How can a binder grip a surface crowded with charges of both signs? This site on the small ribosomal subunit protein bS6 from Chloroflexota mixes arginines, a lysine and acids with a few hydrophobic side chains. Covering a charge strips away its water, a cost that a well-placed polar partner must repay.

The target sequence: MREYELTYIVRPDIDDEAVATVASRVEQTITANGGRVLKSTSWGKRRLAYPIRRYNEGTYILLRAEMADRAIREVERQLKLSEDVIRHLLVRVEEPEAAEAAVPPEPPAQPEAPAE

The starting antibody Fv, numbered sequentially along each chain: VH: EVKLHQSGAELVNPGASVKISCKAPGYLATYPKVEWVKQRPGHGLEWIGEIDEKRGITNYNEKFKDKATFTADTSSNTAYMQLSSLTSDDSAVYYCAKGKYIYWGQGTTVTVSS VL: DIELTQSPSSMYASLGERVTITCKASQDIGGDLNWFQQKPGKSPKTLIYHADFLNDGVPSRFSGSGSGQDYSLIISSLEFEDMGIYYCLQFHGLVDTFGGGTKLELK

Predicted structure:
Amino acid sequence: MREYELTYIVRPDIDDEAVATVASRVEQTITANGGRVLKSTSWGKRRLAYPIRRYNEGTYILLRAEMADRAIREVERQLKLSEDVIRHLLVRVEEPEAAEAAVPPEPPAQPEAPAE
Amino acid sequence: EVKLHQSGAELVNPGASVKISCKAPGYLATYPKVEWVKQRPGHGLEWIGEIDEKRGITNYNEKFKDKATFTADTSSNTAYMQLSSLTSDDSAVYYCAKGKYIYWGQGTTVTVSS
Amino acid sequence: DIELTQSPSSMYASLGERVTITCKASQDIGGDLNWFQQKPGKSPKTLIYHADFLNDGVPSRFSGSGSGQDYSLIISSLEFEDMGIYYCLQFHGLVDTFGGGTKLELK
């Protein structure tokens, strides 16, 4: 069981209740697979460096959790299959002193599609 | 293990319409988007479009926007695709898919008589 | 629309052989690519999603790799039940598109 920082970006065109539902499901997946949520924080709606599909912005959620391999796989599966999460990044925490520090994720770099 | 259930095969006359259903088990409600795909021998697989069953939002491939119409009944977890003004080019197997193509229907064969 | 070019269009391979099928996108698709297997008269079966994530119930001899425009499906040791047609699909753009398929036959 190790500590992870998960950042995911929720599409901007759903209401706050739907965003809360997405966040609750992520936390439920973690706990159902033996993990423990340490902190979950919304960084709010932010502009993306590049569009992802048709979106120019998204709601950033930063989550810290303790997870083993089963929880990691199930969270990755959930986020990859989610229709409301447009991008995510899961990073293992190597430095314990940074447990409170939220590092805003950079969105995945858009492929060169916008340059065409 | 999990299957989307599509309506049965259709044999129809040119110019007619057909409506194909795609029923999902209730636990797939977390994936409200339904993708529709056409497969003809020798023509591969073509995306027709998608519907978000929860929000009613549709996106159509421009090639099919005058051919296909998507609807859904969320109380029964069933999506529908209506194909109109059928021609021989519409003879194909039509699939529905959910969960970003993780779950597929068994296919519905539509045959437009000549 | 984003084009996917699969290679080869067909191939023969022996049991136990390592098989690689490629899919090249006309632009960077950021790993937004799935691999499917289809047997005659059956619906597609998803093997790999998001380039390299193995779908539940799919044997571990299947794997996916790649990034940007270049993606591969790998069967580490071919088995008899692996014969069929393999497709890639991208969902990066506004229009989802499929590769032309690769027919895999036993030598």
């Amino acid at each position: 069981m190790r500590e992870y920082e998960l950042t995911y970006i929720v599409r901007p065109d759903i209401d706050d209740e739907a965003v809360a539902t997405v966040a609750s499901r992520v936390e439920q997946t973690i706990t159902a697979n033996g993990g423990r949520v340490l902190k979950s924080t919304s960084w709010g709606k932010r502009r993306l460096a590049y569009p992802i599909r048709r979106y120019n912005e998204g709601t950033y959620i930063l989550l810290r959790a303790e997870m083993a391999d089963r929880a990691i796989r199930e969270v990755e599966r959930q986020l990859k299959l989610s229709e409301d999460v447009i991008r995510h990044l899961l990073v293992r925490v190597e430095e314990p002193e940074a447990a409170e520090a939220a590092v805003p994720p950079e969105p995945p770099a858009q492929p060169e599609a916008p340059a065409e | 293990e999990v299957k989307l259930h599509q309506s049965g095969a259709e044999l129809v006359n040119p110019g007619a319409s057909v409506k194909i259903s795609c029923k999902a088990p209730g636990y797939l409600a977390t994936y409200p988007k339904v993708e529709w795909v056409k497969q003809r021998p020798g023509h591969g697989l073509e995306w027709i479009g998608e519907i978000d069953e929860k929000r009613g939002i549709t996106n159509y491939n421009e090639k099919f926007k005058d051919k296909a119409t998507f609807t859904a009944d969320t109380s029964s977890n069933t999506a529908y695709m209506q194909l109109s003004s059928l021609t021989s080019d519409d003879s194909a197997v039509y699939y529905c898919a959910k969960g970003k193509y993780i779950y597929w229907g068994q296919g519905t064969t539509v045959t437009v008589s000549s | 629309d984003i084009e996917l070019t699969q290679s080869p269009s067909s191939m023969y391979a022996s049991l136990g052989e390592r098989v690689t099928i490629t899919c090249k996108a006309s632009q960077d698709i950021g790993g937004d690519l799935n691999w499917f297997q289809q047997k005659p008269g059956k619906s597609p079966k998803t093997l790999i999603y998001h380039a390299d994530f193995l779908n539940d119930g799919v044997p571990s001899r299947f794997s996916g790799s790649g990034s940007g425009q270049d993606y591969s499906l790998i069967i580490s040791s071919l088995e008899f039940e692996d014969m069929g047609i393999y497709y890639c699909l991208q969902f990066h753009g506004l229009v989802d598109t499929f590769g032309g398929g690769t027919k895999l036959e036993l030598k």

All structures and effects on binding here are computed, and however plausible, none has been measured. Each variant is compared with the reference, the best design up to that point, which at first is the starting antibody.

## Heavy-chain 55 and light-chain 49

What happens when heavy-chain Arg55 to Lys is combined with light-chain Tyr49 to Gln? The variant ranks far lower, with no reliable model of the complex. In the reference, Arg55 in CDR-H2 forms a salt bridge with target Asp84, while framework Tyr49 rests against target Lys80 and Leu81. Lysine keeps the charge but glutamine gives up the ring, a possible cause that this pairing cannot isolate.

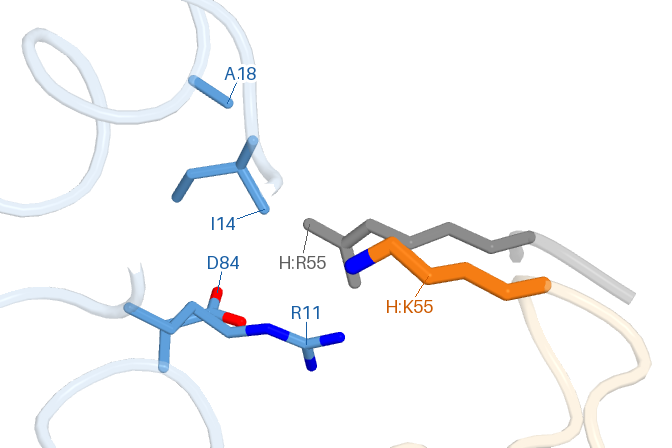
Heavy-chain Arg55 to Lys near target Arg11 and Asp84, with the old side chain gray, the new one orange and target residues blue. These views use one predicted model apiece and draw its polar contacts as dashes; the text goes by what most predictions agree on, which may be fewer bonds.

## Light-chain 53

What does light-chain Phe53 to Lys do in CDR-L2? Predicted binding is much weaker, and the antibody finds no convincing placement. The phenyl ring lies against target Arg73, Glu76, Arg77 and Lys80, whose side chains have hydrocarbon stretches beneath their charged tips. Lysine probably covers these poorly and adds repulsion on a mostly positive patch.

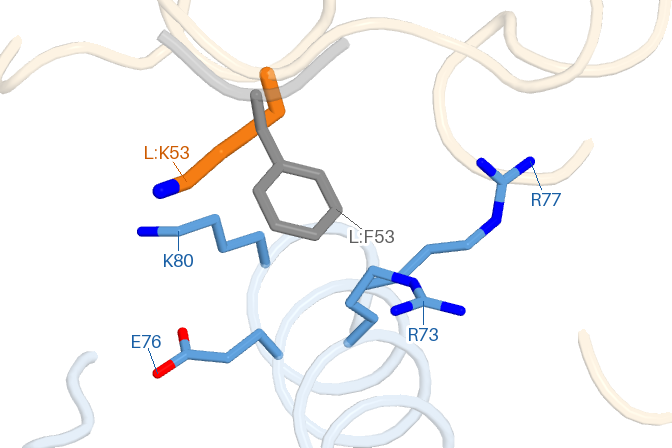
Light-chain Phe53 to Lys beside target Arg73, Glu76, Arg77 and Lys80.

## Heavy-chain 102

How does heavy-chain Ile102 to Gly fare in CDR-H3? It is far inferior by the score, leaving the binding geometry uncertain. Isoleucine touches target Leu81, an exposed hydrophobic side chain. Glycine offers it no cover and may also loosen the loop.

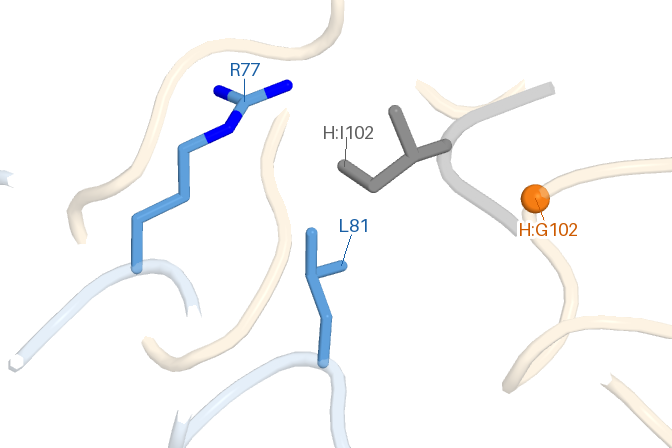
Heavy-chain Ile102 to Gly near target Arg77 and Leu81.

## Heavy-chain 31 and light-chain 27

What follows from heavy-chain Tyr31 to Asp with light-chain Gln27 to Gly? The pair is predicted to be very harmful, and no trustworthy complex emerges. Tyr31 in CDR-H1 leans on target Leu81, whereas Gln27 in CDR-L1 only grazes target Glu116. An acid near target Leu81 and Glu83 is a plausible mismatch, though either mutation could be responsible.

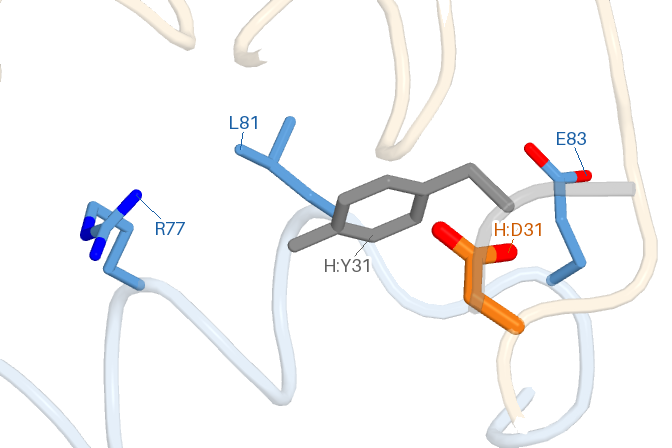
Heavy-chain Tyr31 to Asp near target Arg77, Leu81 and Glu83.

## Heavy-chain 55 and light-chain 50

What about heavy-chain Arg55 to Val with light-chain His50 to Gln? The variant ranks about level with the reference, which stays. Valine gives up the salt bridge to target Asp84 but also removes a positive charge near target Arg11, effects that may cancel. In CDR-L2, glutamine reproduces histidine's packing and hydrogen bond to the backbone of target Lys80. The antibody shifts, and heavy-chain Asn59 gains a hydrogen bond to target Arg54.

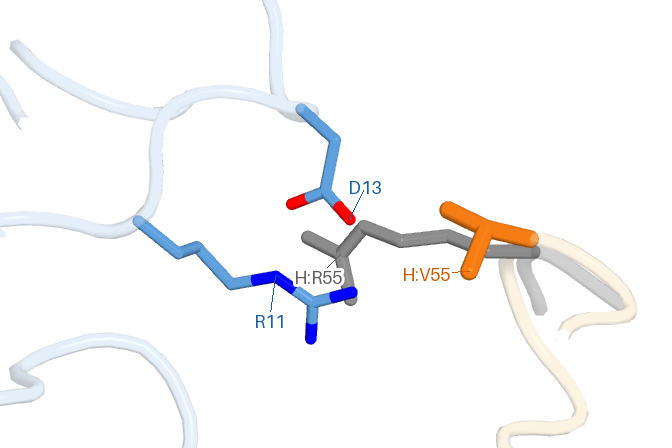
Heavy-chain Arg55 to Val near target Arg11 and Asp13, with the old binder laid onto the new pose.

## Light-chain 32

What is the effect of light-chain Asp32 to Ser in CDR-L1? It is expected to reduce affinity greatly, and no dependable arrangement is found. Aspartate forms a salt bridge with Arg87 on a target strand. Serine is shorter and uncharged, which suggests that this charge pair anchors the complex.

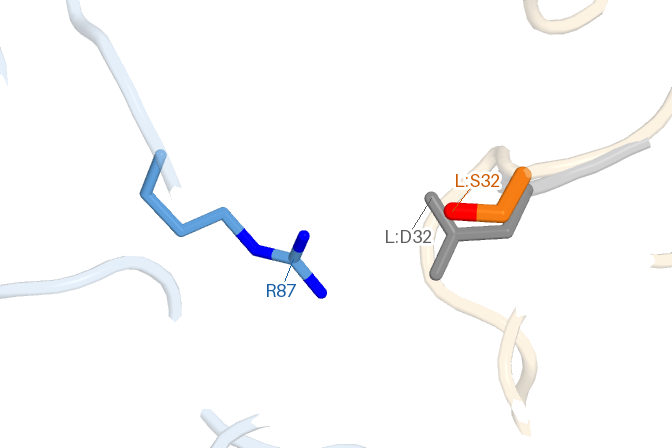
Light-chain Asp32 to Ser near target Arg87, with the variant laid onto the earlier design's pose.

## Heavy-chain 33 and 99

How do heavy-chain Lys33 to Tyr and Gly99 to Asp work together? They rank far lower and yield no credible complex. Lys33 in CDR-H1 lies against target Glu83 and makes a backbone hydrogen bond to it, while Gly99 in CDR-H3 skims target Leu81 and Glu83. Removing a positive charge and adding a negative one beside that acid may be the problem, as may crowding.

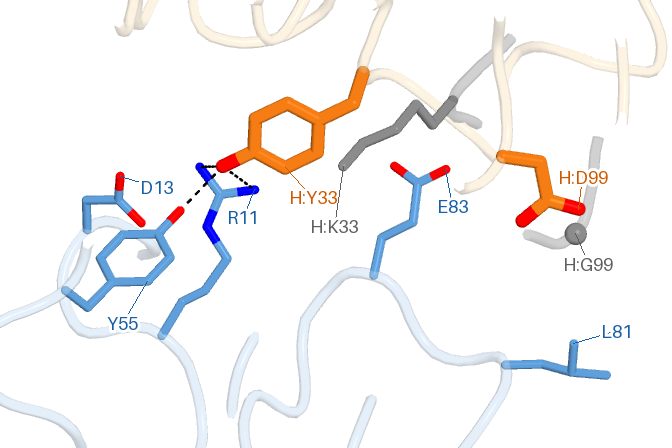
Heavy-chain Lys33 to Tyr and Gly99 to Asp near target Tyr55, Leu81 and Glu83.

## Heavy-chain 31 and 52

What comes of heavy-chain Tyr31 to Ala with Asp52 to Glu? Together they are predicted to be harmless, without displacing the reference. Alanine loses the contact with target Leu81, while the longer acid in CDR-H2 turns a faint contact with target Arg11 into a salt bridge. Heavy-chain Pro32 and Lys100 also settle against target Glu83, so gains may offset the missing ring.

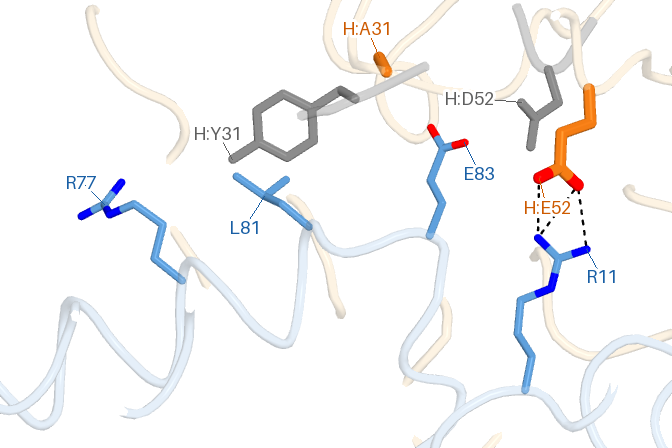
Heavy-chain Tyr31 to Ala and Asp52 to Glu near target Arg11, Leu81 and Glu83.

## Heavy-chain 31 and 102

Does heavy-chain Tyr31 to Trp with Ile102 to Thr change the ranking? Hardly, and the reference is retained. Tryptophan spans target Leu81 and Glu83 and hydrogen-bonds to the leucine's backbone, while threonine only brushes that leucine. The larger ring may make up for the smaller side chain, or threonine may preserve a loop shape that glycine cannot.

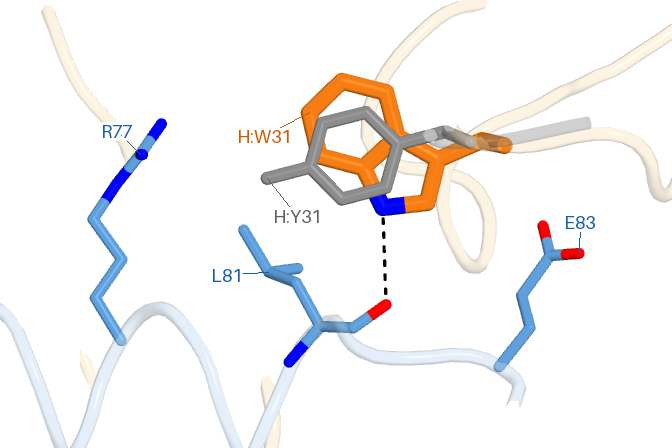
Heavy-chain Tyr31 to Trp near target Arg77, Leu81 and Glu83.

## Light-chain 30

What does light-chain Gly30 to Asp do in CDR-L1? It is superior by the score, and this variant becomes the reference. Neither residue holds a steady contact with the target, so direct contacts do not explain the gain. Longer-range attraction to nearby target Arg87 is one possibility.

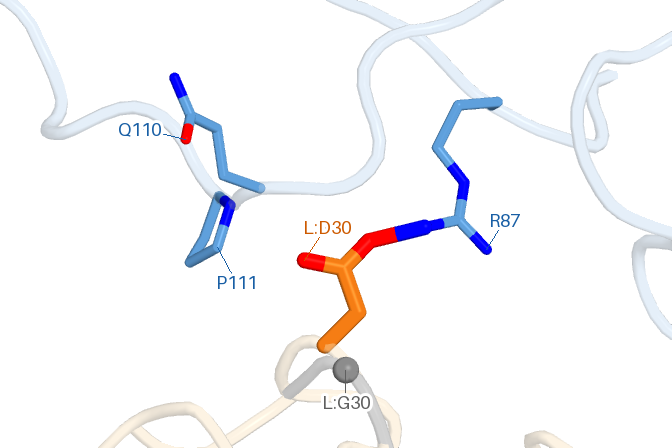
Light-chain Gly30 to Asp near target Arg87, Gln110 and Pro111.

## Light-chain 91

How does light-chain Phe91 to Asp fare in CDR-L3? Predicted binding is about the same, and the mutation is not kept. Both residues make a backbone hydrogen bond to target Arg53, which may explain why such different side chains serve. Elsewhere, light-chain Tyr49 gains a hydrogen bond to target Arg77 as light-chain His50 loses its bond to target Lys80.

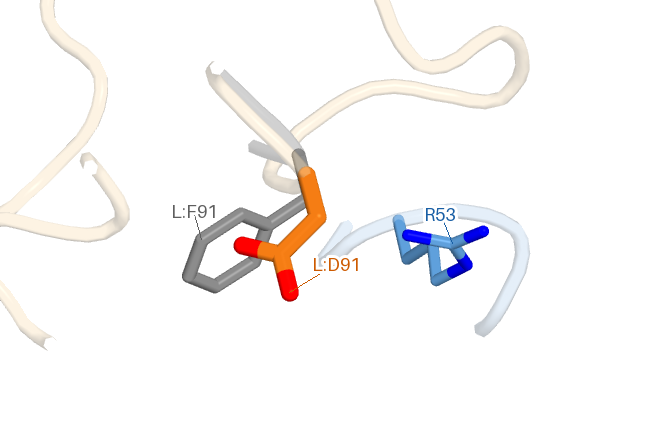
Light-chain Phe91 to Asp beside target Arg53.

## Heavy-chain 50

What happens with heavy-chain Glu50 to Gly in CDR-H2? It is expected to leave affinity roughly unchanged, so the reference stands. Glutamate only grazes target Arg53 and Arg54, and glycine makes no lasting contact. Salt bridges elsewhere to target Arg11 and Arg77 also lapse, as does a hydrogen bond to target Arg53, so the contacts do not fully explain the tie.

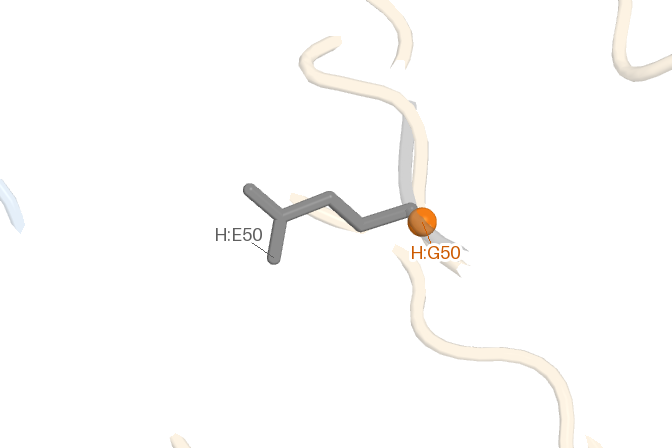
Heavy-chain Glu50 to Gly, with the old binder laid onto the new pose and no target residue close enough to draw.

## Heavy-chain 32

What is the effect of heavy-chain Pro32 to Glu in CDR-H1? The variant ranks lower. Proline scarcely meets target Glu83, whereas glutamate makes a backbone hydrogen bond to it. However, the new carboxylate sits close to target Asp84, and that repulsion probably outweighs the bond.

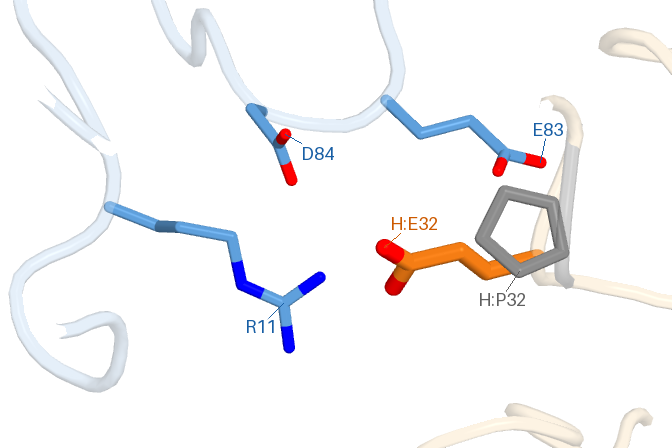
Heavy-chain Pro32 to Glu near target Arg11, Glu83 and Asp84.

## Heavy-chain 32 and light-chain 93

What about heavy-chain Pro32 to Leu with light-chain Gly93 to Asn? This pair is predicted to be harmful. Leucine also gains the backbone hydrogen bond to target Glu83, but asparagine in CDR-L3 loses glycine's backbone bond to target Arg53. Light-chain Phe91 loses its bond to that arginine too, and light-chain Asp56 its salt bridge to target Arg77. A disturbed CDR-L3 could be the cause, though leucine may share the blame.

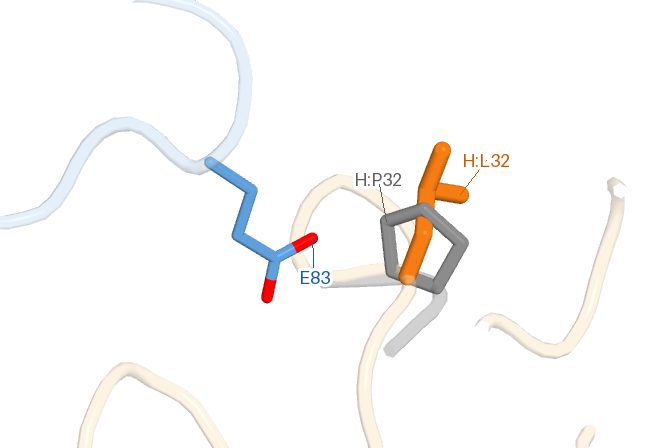
Heavy-chain Pro32 to Leu beside target Glu83.

## Light-chain 92

How does light-chain His92 to Leu fare in CDR-L3? It is expected to enhance affinity and joins light-chain Asp30 in the reference. Histidine only brushes target Arg53, whereas leucine nestles against target Ile52 and forms a backbone-to-backbone hydrogen bond with Arg53. Hydrophobic contact probably helps align the two loops. Light-chain Asp30 also gains a hydrogen bond to target Tyr50.

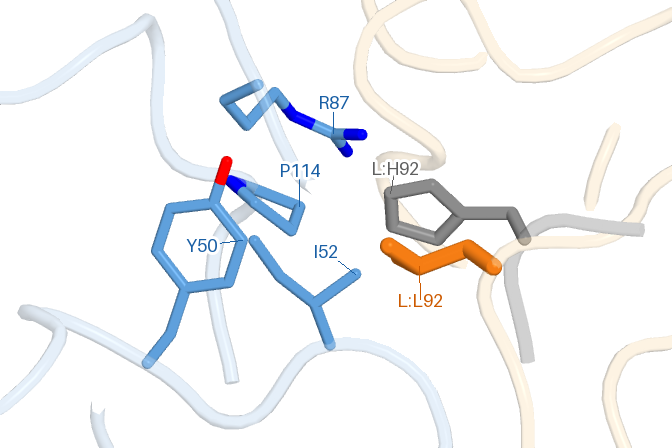
Light-chain His92 to Leu near target Tyr50, Ile52 and Arg87.

## Light-chain 93

What does light-chain Gly93 to Ile do next door? Predicted binding is weaker. Glycine now touches target Arg53 only lightly, and isoleucine does no more at target Arg54. Charge pairs rearrange, with target Arg53 trading heavy-chain Glu50 for light-chain Asp32. Together with the asparagine variant, this suggests that the loop prefers glycine's small size or flexibility.

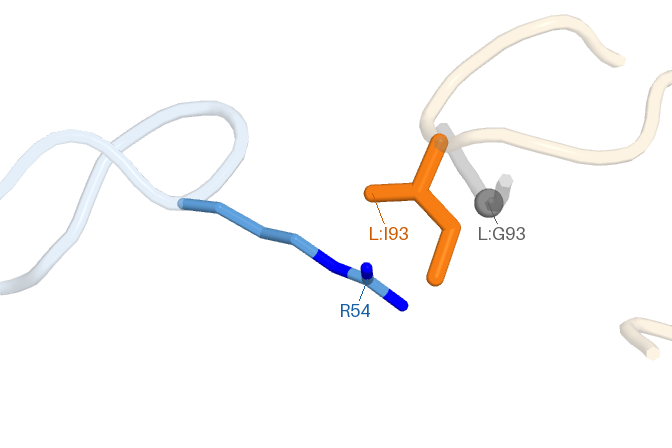
Light-chain Gly93 to Ile near target Arg54, with the old binder laid onto the new pose.

## Heavy-chain 100

What follows from heavy-chain Lys100 to Leu in CDR-H3? It ranks about the same and does not replace the reference. Lysine hydrogen-bonds to the backbone of target Lys80 and Ser82 and rests on target Leu81, while leucine makes only glancing contacts. New interactions of heavy-chain Trp47 and light-chain Leu94 with target Arg54 may compensate.

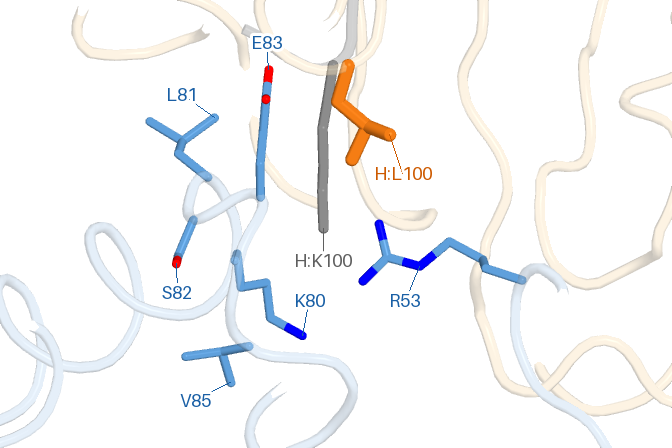
Heavy-chain Lys100 to Leu near target Arg53, Lys80, Leu81, Ser82 and Glu83.

## Heavy-chain 32 and 100

And if heavy-chain Pro32 to Ser accompanies Lys100 to Leu? The variant ranks higher, and both mutations are kept. Serine hydrogen-bonds to target Glu83 through its backbone and its hydroxyl. The antibody shifts: Leu100 now lies against target Arg53, heavy-chain Lys33 bonds to target Tyr55, and heavy-chain Tyr31 leaves target Leu81. Since Leu100 alone is neutral, serine makes the difference in this background, probably because a small uncharged donor suits the acidic loop.

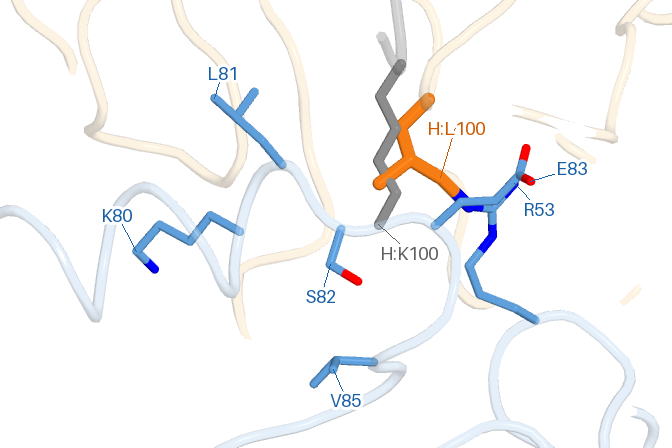
Heavy-chain Lys100 to Leu in the double variant, near target Arg53, Leu81 and Glu83.

## The design and its site

Which design is best overall? The last variant ranks far higher than the start and has a confidently modelled interface. It carries light-chain Gly30 to Asp and His92 to Leu, plus heavy-chain Pro32 to Ser and Lys100 to Leu.

Its sequence: VH: EVKLHQSGAELVNPGASVKISCKAPGYLATYSKVEWVKQRPGHGLEWIGEIDEKRGITNYNEKFKDKATFTADTSSNTAYMQLSSLTSDDSAVYYCAKGLYIYWGQGTTVTVSS VL: DIELTQSPSSMYASLGERVTITCKASQDIDGDLNWFQQKPGKSPKTLIYHADFLNDGVPSRFSGSGSGQDYSLIISSLEFEDMGIYYCLQFLGLVDTFGGGTKLELK

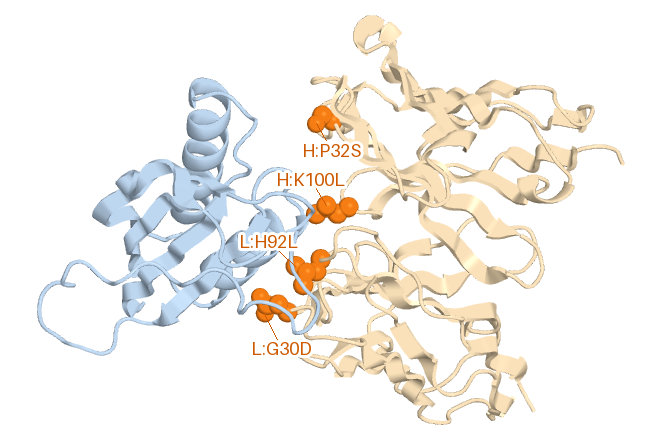
The whole final complex, with the target pale blue, the binder pale orange and side chains that differ from the start as orange spheres.

What does this target want from a binder? The predictions favor acids facing its arginines, above all light-chain Asp32 at target Arg87, which light-chain Asp30 also reaches in the final model. Heavy-chain Glu35 pairs with target Arg53, and heavy-chain Glu50 and light-chain Asp96 with target Arg54, although not every such bridge appears essential.

They also favor nonpolar cover: light-chain Phe53 across target Glu76, Arg77 and Lys80, light-chain Tyr49 and heavy-chain Ile102 on target Leu81, and light-chain Leu92 on target Tyr50 and Ile52. At target Glu83, they favor a small hydrogen-bond donor, heavy-chain Ser32, tested only alongside heavy-chain Leu100.

They disfavor acids near target Glu83 and Asp84, lysine at light-chain 53, glycine at heavy-chain 102, loss of the charge at light-chain 32, and bulk in place of light-chain Gly93.